Designing a nanobody against a bacterial CdiI immunity protein

The target is a bacterial protein containing a CdiI immunity domain. Its site is mostly helical, with some loop residues, and mixes charged side chains with aromatic and small polar ones.

Target sequence: MPYYSEIHYWLSTYCNVGSSDQRAVETFVDCETRERVHSLRTQLYAVSQGKYDEEEFIRQLGRERKNRHGSFQAWAKIMLQWIAQYSRN

Starting nanobody: QVQLVESGGRLVQTGGSLRLSCAASGDTSRIHVVGWFRQAPGKEREFVAAIILSDGDLYYADSVAGRFTISRDNAKNTVALQMNSLKPEDTAIYYCAAIVLYSVSNRKKYWGQGTQVTVSS

Predicted structure:
């Protein structure tokens, strides 16, 4: 299964205690290069299409995002919506 | 318009410390994020640290977490980067940037001119 390095980078760098996923995405888009934002979008799109290992994602991300959104696919779709919202200029 | 001026960059030895400062002027009322970025020769500019001015939330790149501290000096309208335990890999031009929020989808980034940090081995 692919290792989603940009999702991991986003998680480790921007998902601090007290930060929502939405705030973490907003800050990522504000602070990172267009190329890095594109890489994160590409990986989230793959997840939104079901191209991920469920057990591996639970190990890396925990269960909370799956529980909150119903699936990692649904979580990824919402993440993509936020990236689009914050990337418009 | 927002103007940013970095200061504090210089030559230091491995293991040393430096404090960088970023002074903002102009129309500063809409600044949402102040961040530090760096660019080493032959490399792309990379994120170092950021502070969200409305709530004080702090963000750090993995390579600097635990060694660098970003902070805000409200009295001087400045943001500082305290850099401890410096390594040769930290050698770069350090840039301050401000993200100004006009709307959720209309954001503008302003850059300072940069300050050189050189860490000798």
């Amino acid at each position: 299964m692919p290792y989603y390095s940009e999702i991991h980078y986003w998680l480790s760098t921007y998902c601090n205690v007290g930060s929502s996923d939405q705030r973490a995405v907003e800050t990522f888009v504000d602070c990172e290069t267009r190329e890095r934002v594109h890489s994160l979008r590409t990986q989230l799109y793959a997840v939104s299409q079901g191209k991920y290992d469920e057990e591996e994602f639970i190990r890396q991300l925990g269960r909370e995002r799956k529980n909150r959104h119903g699936s990692f696919q649904a979580w990824a779709k919402i993440m993509l919506q936020w990236i689009a919202q914050y990337s418009r200029n | 318009q927002v103007q940013l001026v970095e200061s504090g960059g210089r030559l230091v030895q491995t293991g040393g410390s430096l404090r960088l400062s970023c002074a903002a002027s102009g129309d500063t009322s809409r600044i949402h994020v102040v961040g530090w970025f760096r660019q080493a020769p032959g490399k792309e500019r990379e994120f170092v640290a950021a502070i969200i001015l409305s709530d004080g939330d702090l963000y750090y790149a993995d390579s600097v977490a635990g060694r660098f501290t970003i902070s805000r000096d409200n009295a001087k309208n400045t943001v500082a980067l305290q850099m401890n335990s410096l390594k040769p890999e930290d050698t770069a031009i350090y840039y301050c940037a401000a993200i100004v929020l006009y709307s959720v989808s209309n954001r503008k980034k302003y850059w300072g001119q940069g300050t050189q940090v050189t860490v000798s081995s």

Numbering runs sequentially along each chain rather than following an antibody scheme. All the structures and binding effects here come from prediction, with nothing measured at the bench.

At the start, the binder's CDR2 faces target Arg23 and Tyr14, CDR1 reaches Glu26, and CDR3 covers Asp30 and the target's C-terminal end. Each trial modifies the best design so far, which I'll call the reference. Swapped residues always belong to the binder.

1. Ile52 to Glu, in CDR2, yields a binder predicted to grip the target less firmly than the reference. The isoleucine only grazes target Arg23 and Thr27, while the glutamate forms a salt bridge with Arg23. However, binder Asp57 loses its own bridge to that arginine and hydrogen bonds to target Ser19 instead, so the new acid seems to compete with an existing one.

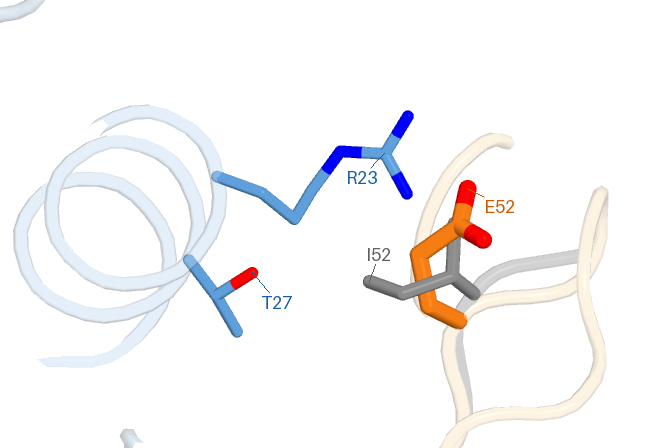
Ile52 to Glu beside target Arg23 and Thr27, with the old side chain gray, the new one orange and target residues blue. The close-ups each come from a single predicted structure, whose polar contacts are dashed; a bond that most other predictions lack is treated as absent in the text.

2. The Asp57 to Asn form of the binder is expected to hold on less tightly. This CDR2 aspartate has a salt bridge with target Arg23, whereas asparagine merely brushes Ser19 and Arg23. The side chains are nearly the same size, which points to the missing charge.

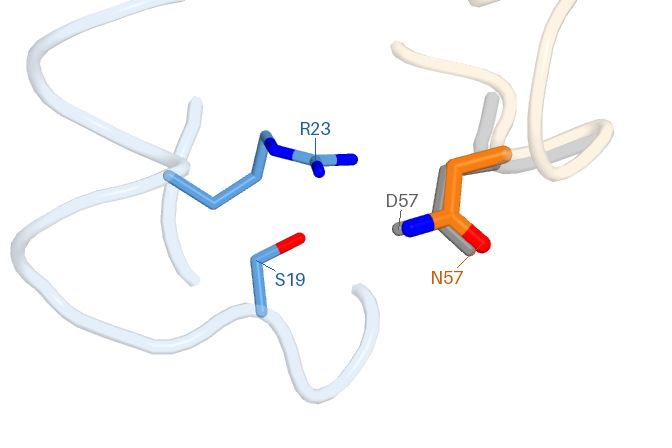
Asp57 to Asn, with target Ser19 and Arg23.

3. If His32 is swapped to Ser in CDR1, predicted binding weakens. Histidine hydrogen bonds to target Glu26, but serine makes no lasting contact. A hydroxyl can donate a hydrogen bond too, though this one probably falls short of the carboxylate.

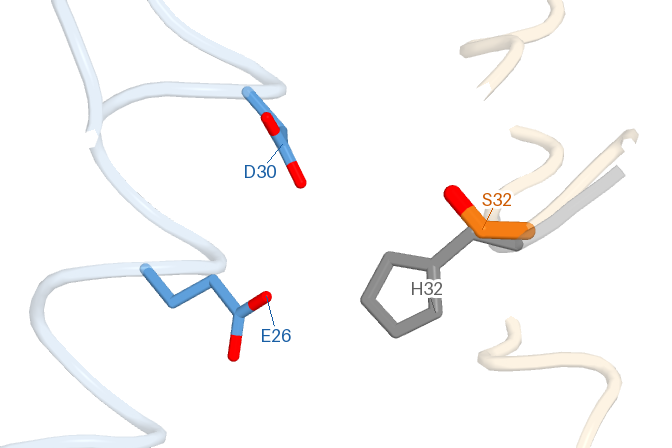
His32 to Ser, with target Glu26 and Asp30.

4. Against the target, Asn106 to Gly makes for a much worse binder in the model. This CDR3 asparagine only skims target Arg88 and Asn89, and glycine has no steady contact. That small loss doesn't explain the drop. Perhaps glycine loosens the loop next to binder Arg107, a major contact residue.

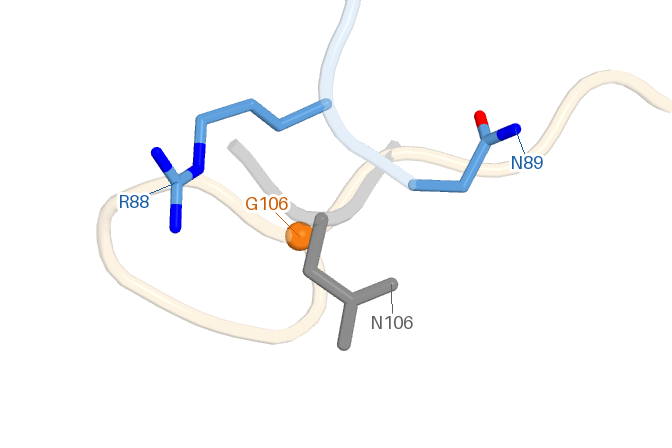
Asn106 to Gly, with target Arg88 and Asn89.

5. The way I see it, Lys109 to Tyr is a large predicted loss for binding. The CDR3 lysine hydrogen bonds to the backbone of target Asp30, and with tyrosine the binder can't be placed reliably. A flexible, positive side chain plausibly suits this acidic stretch better than a stiff, neutral ring.

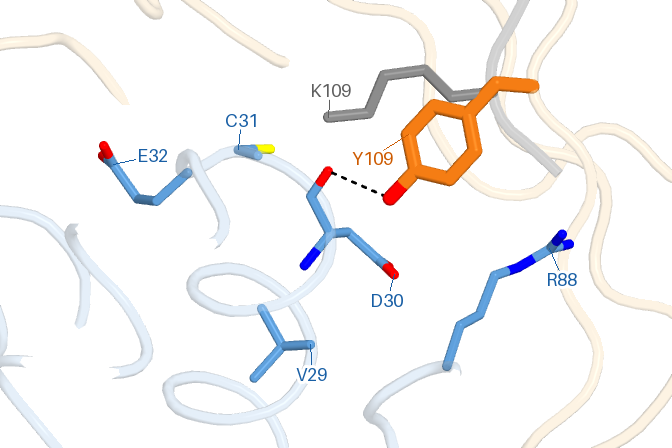
Lys109 to Tyr, with target Asp30, Glu32 and their neighbors.

6. Ile52 to Glu together with Arg107 to Val yields a far weaker predicted grip. In the reference, Ile52 is marginal, but Arg107 lies against target Glu26, Asp30 and Tyr86, forms salt bridges with both acids, and makes a backbone hydrogen bond with Asn89. The variant has no dependable bound structure. Valine offers neither charge nor reach, though Glu52 is already a handicap and Val107 isn't tested alone.

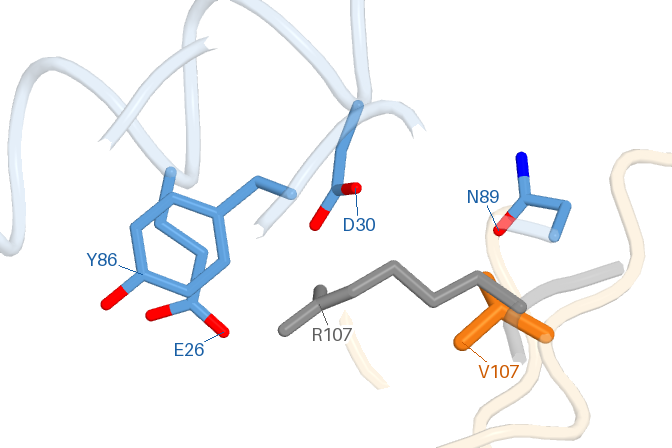
Arg107 to Val, with target Glu26, Asp30, Tyr86 and Asn89.

7. The Asp55 to Ser form is modelled as binding less tightly. Like Asp57, this CDR2 aspartate forms a salt bridge with target Arg23, and serine keeps only a faint touch. The arginine appears to favor having both acids around it.

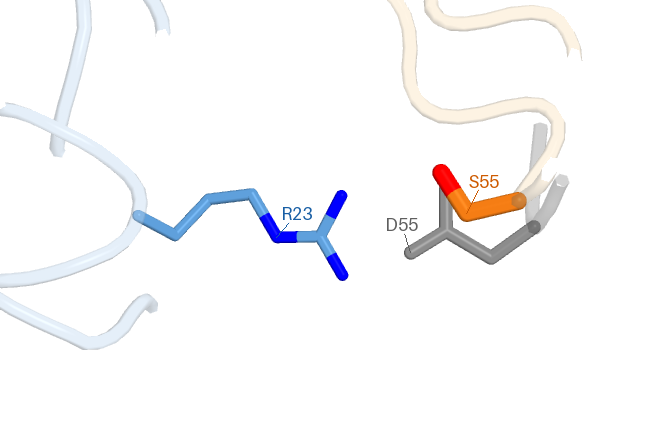
Asp55 to Ser, with target Arg23.

8. If Ile52 to Glu and Ser105 to Pro are introduced together, predicted binding weakens sharply. Ser105, in CDR3, had rested against target Arg88, and now the model finds no trustworthy arrangement. The result is worse than Glu52 alone, so proline probably adds harm, perhaps by restricting the loop and removing a backbone NH.

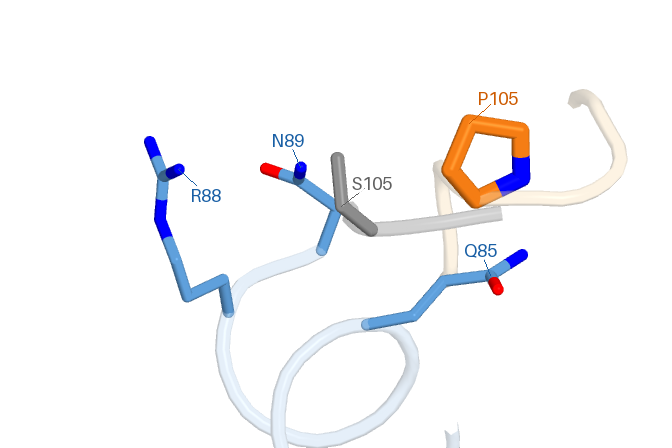
Ser105 to Pro, with target Gln85, Arg88 and Asn89.

9. Asp57 to Glu makes for a better binder by prediction. Glutamate keeps the salt bridge with target Arg23 and adds a hydrogen bond to Ser19. Read alongside the asparagine result, this suggests the position needs its charge and benefits from an extra methylene of reach. Glu57 is carried forward in the new reference.

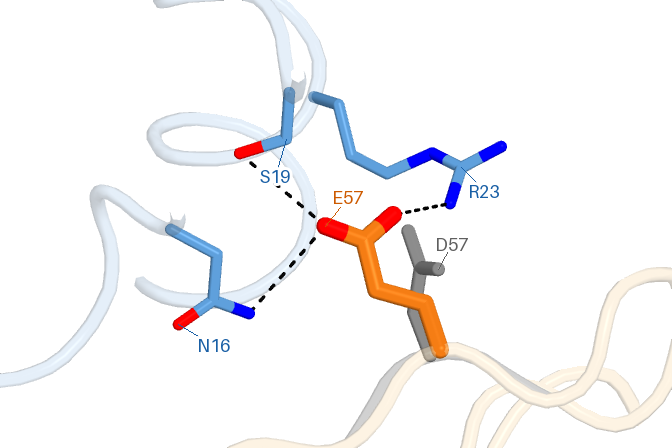
Asp57 to Glu, with target Asn16, Ser19 and Arg23.

10. As I read the prediction, Leu58 to Ile with Lys109 to Arg is a non-event for binding. In CDR2, position 58 goes from no stable contact to grazing target Asn16. Arg109 keeps the hydrogen bond to the backbone of target Asp30 and also reaches that of Glu32. The added contacts bring no clear net benefit, so neither swap is kept.

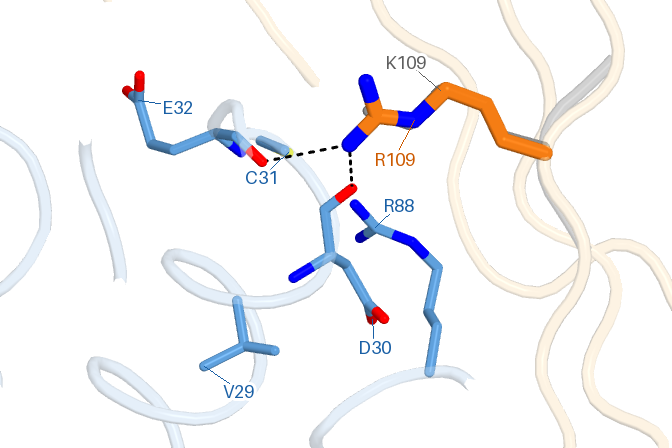
Lys109 to Arg, with target Asp30, Glu32 and their neighbors.

11. Ile99 to Tyr plus Val104 to Tyr yields a binder expected to grip far less firmly than the reference. In CDR3, Ile99 sits against target Asp30, and Val104 against Gln85 and Tyr86. With both tyrosines, no convincing complex emerges. The rings may crowd spaces that suit compact side chains, but I can't say which is responsible.

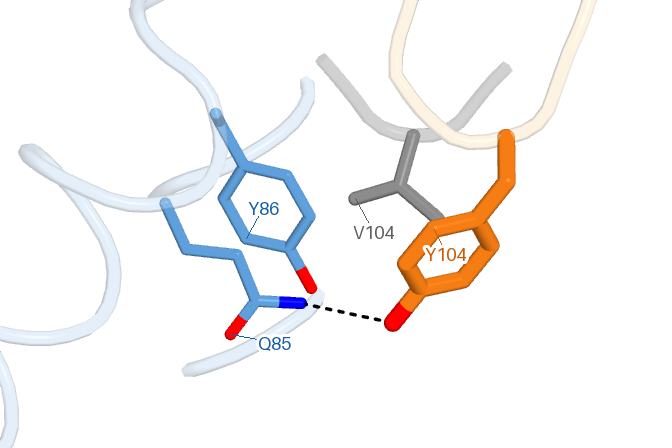
Val104 to Tyr, with target Gln85 and Tyr86.

12. The Tyr59 to Ser form binds much less tightly in the model. The CDR2 tyrosine lies against target Tyr14 and Thr27, while the serine version can't be positioned with any certainty. Serine keeps a hydroxyl but drops the ring, so the broad aromatic surface is probably what matters.

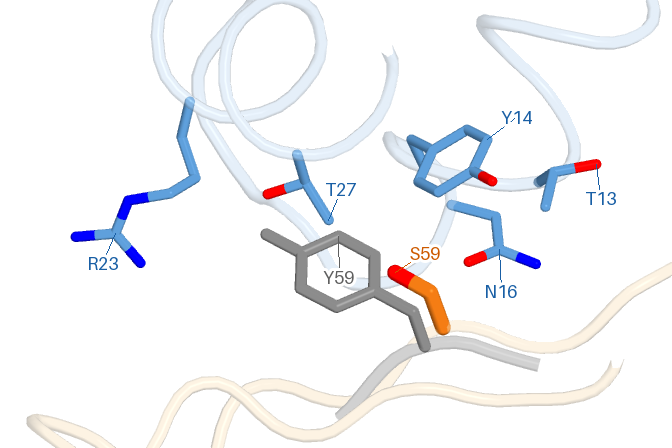
Tyr59 to Ser, with target Tyr14, Thr27 and nearby residues.

13. If Leu58 to Val and Tyr59 to Phe go in together, predicted binding improves greatly. Val58 makes a backbone hydrogen bond with target Asn16, which leucine lacked. Phe59 still meets target Tyr14 and Thr27 and now Asn16 and Arg23 as well, while binder Ile52 settles against Arg23. Shedding the hydroxyl and trimming the neighbor may let CDR2 sit closer, though the credit can't be divided. Both swaps join Glu57 in the reference.

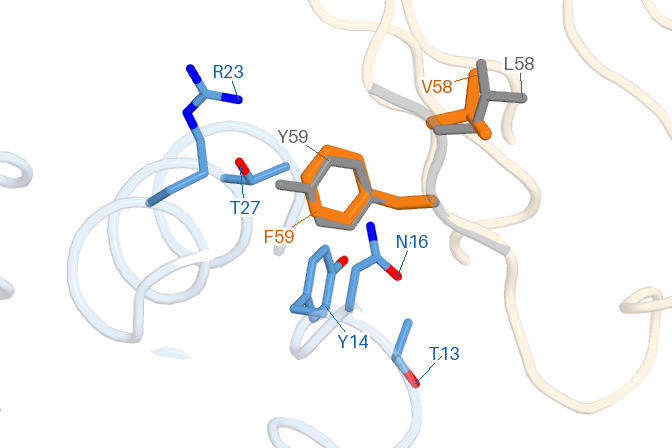
Tyr59 to Phe and Leu58 to Val, with target Thr13, Tyr14, Asn16, Arg23 and Thr27.

14. His32 to Phe with Phe59 to Met makes for a far worse predicted binder. No reliable complex remains to inspect. Phenylalanine can't supply the histidine's hydrogen bond to target Glu26, and flexible methionine lacks the flat face that Phe59 offers Tyr14 and its neighbors. Either could be costly, and both ideas fit the serine results at these positions.

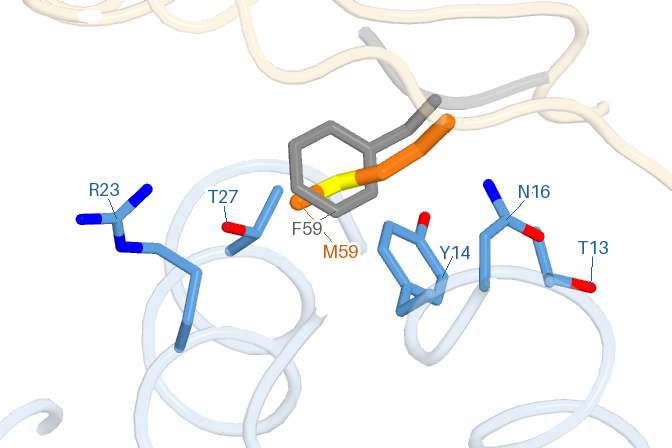
Phe59 to Met, with target Tyr14, Asn16, Arg23 and Thr27.

15. To my eye, Ile99 to Thr with Ser105 to Phe is a loss for predicted binding. Thr99 stays against target Asp30 and adds a hydrogen bond to its backbone, and binder Val33 gains contact there too. Phe105 still touches target Arg88 but lacks the backbone-to-backbone hydrogen bond with Asn89 that Ser105 makes in this reference. Binder Phe59 also slips off Arg23. The losses apparently outweigh the gains, with neither swap isolated.

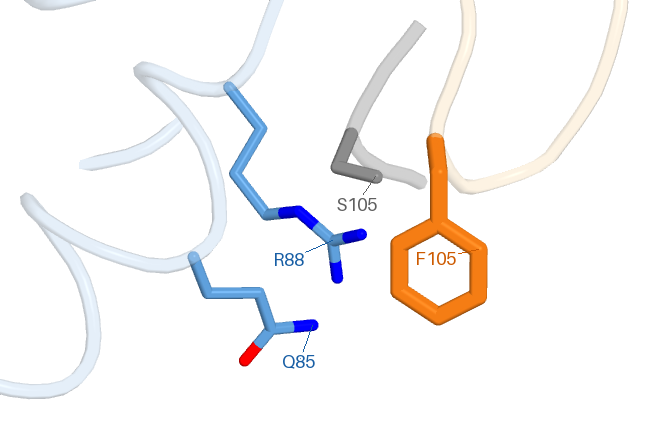
Ser105 to Phe, with target Gln85 and Arg88.

16. Ile52 to Thr yields a binder computed to grip less firmly. Isoleucine now rests on target Arg23, which threonine hardly reaches. Binder Glu57 also loses a hydrogen bond to target Asn16, and Phe59 loses contact with the same residue. Since glutamate fared worse here too, I infer that a nonpolar side chain helps seat the whole loop.

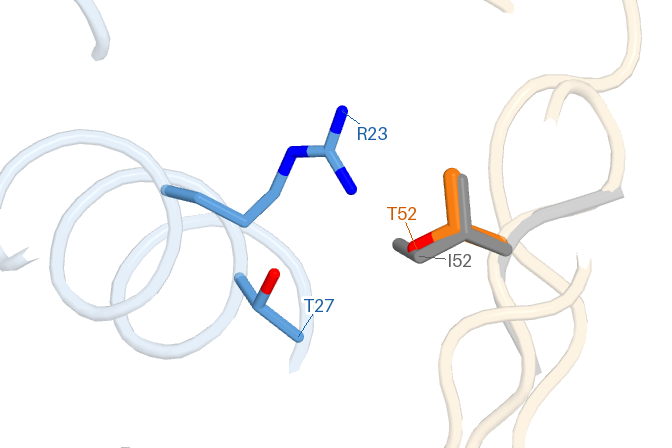
Ile52 to Thr, with target Arg23 and Thr27.

17. The Ser105 to Glu form is predicted to hold the target about as tightly as the reference. Glutamate stays against target Arg88 without forming a salt bridge, and the backbone hydrogen bond to Asn89 disappears. That bond therefore seems dispensable, so its loss may not explain trial 15. Ser105 stays.

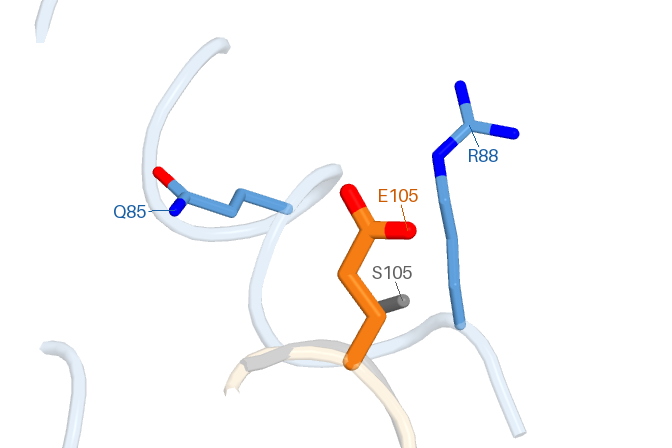
Ser105 to Glu, with target Gln85 and Arg88.

18. If Asp55 is swapped to Gln, binding is expected to weaken severely. The salt bridge with target Arg23 becomes a hydrogen bond, and binder Phe59 loses contact with both Asn16 and Arg23. As with serine, a neutral side chain seems unable to replace the acid, and glutamine's extra length may also disturb the loop.

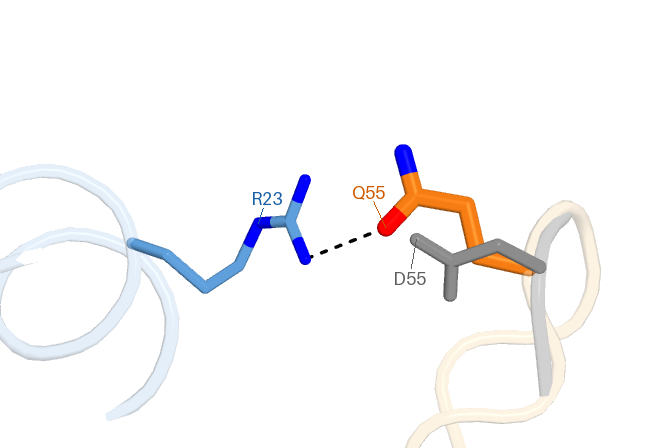
Asp55 to Gln, with target Arg23.

The best design overall comes from trial 13 and carries Asp57 to Glu, Leu58 to Val and Tyr59 to Phe, all in CDR2. Its interface is confidently modelled, and its predicted binding is far better than that of the starting nanobody.

Final sequence: QVQLVESGGRLVQTGGSLRLSCAASGDTSRIHVVGWFRQAPGKEREFVAAIILSDGEVFYADSVAGRFTISRDNAKNTVALQMNSLKPEDTAIYYCAAIVLYSVSNRKKYWGQGTQVTVSS

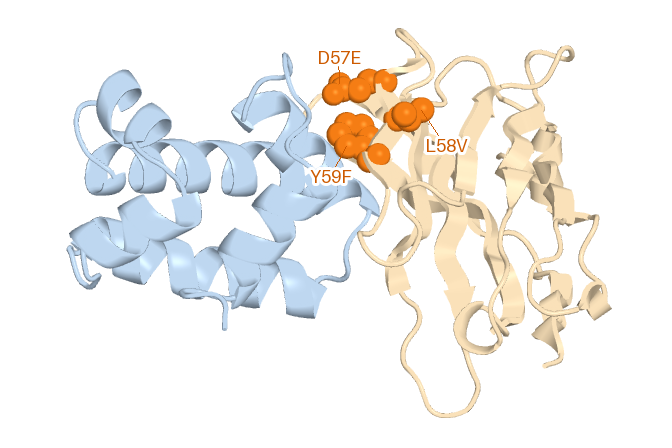
The whole final complex, with the target pale blue, the binder pale orange and the side chains that differ from the start as orange spheres.

So what does this target want? Around its Arg23, the predictions favor acids at binder positions 55 and 57, with glutamate at 57 also reaching Ser19 and Asn16, and nonpolar isoleucine at 52. They favor an aromatic ring at binder position 59 against target Tyr14 and Thr27, best as phenylalanine paired with Val58.

Around target Glu26 and Asp30, they favor hydrogen bond donors and positive charge: binder His32, Arg107 and a long basic residue at 109. Compact Ile99 and Val104 are worth keeping, as is Asn106, while position 105 accepts serine or glutamate. The binder's framework also contributes, though it goes untested here: Phe37 and Phe47 cover target Cys31, Asp62 bonds to Ser12, and Glu44 sits near the like-charged Glu35.

The predictions argue against neutralizing either CDR2 acid, making position 52 polar, removing the ring at 59, or putting glycine at 106 or tyrosine at 109. Proline at 105 and paired tyrosines at 99 and 104 also look risky, on evidence from combined swaps. Judge any new contact by what happens to its neighbors, because even an added salt bridge can accompany weaker predicted binding.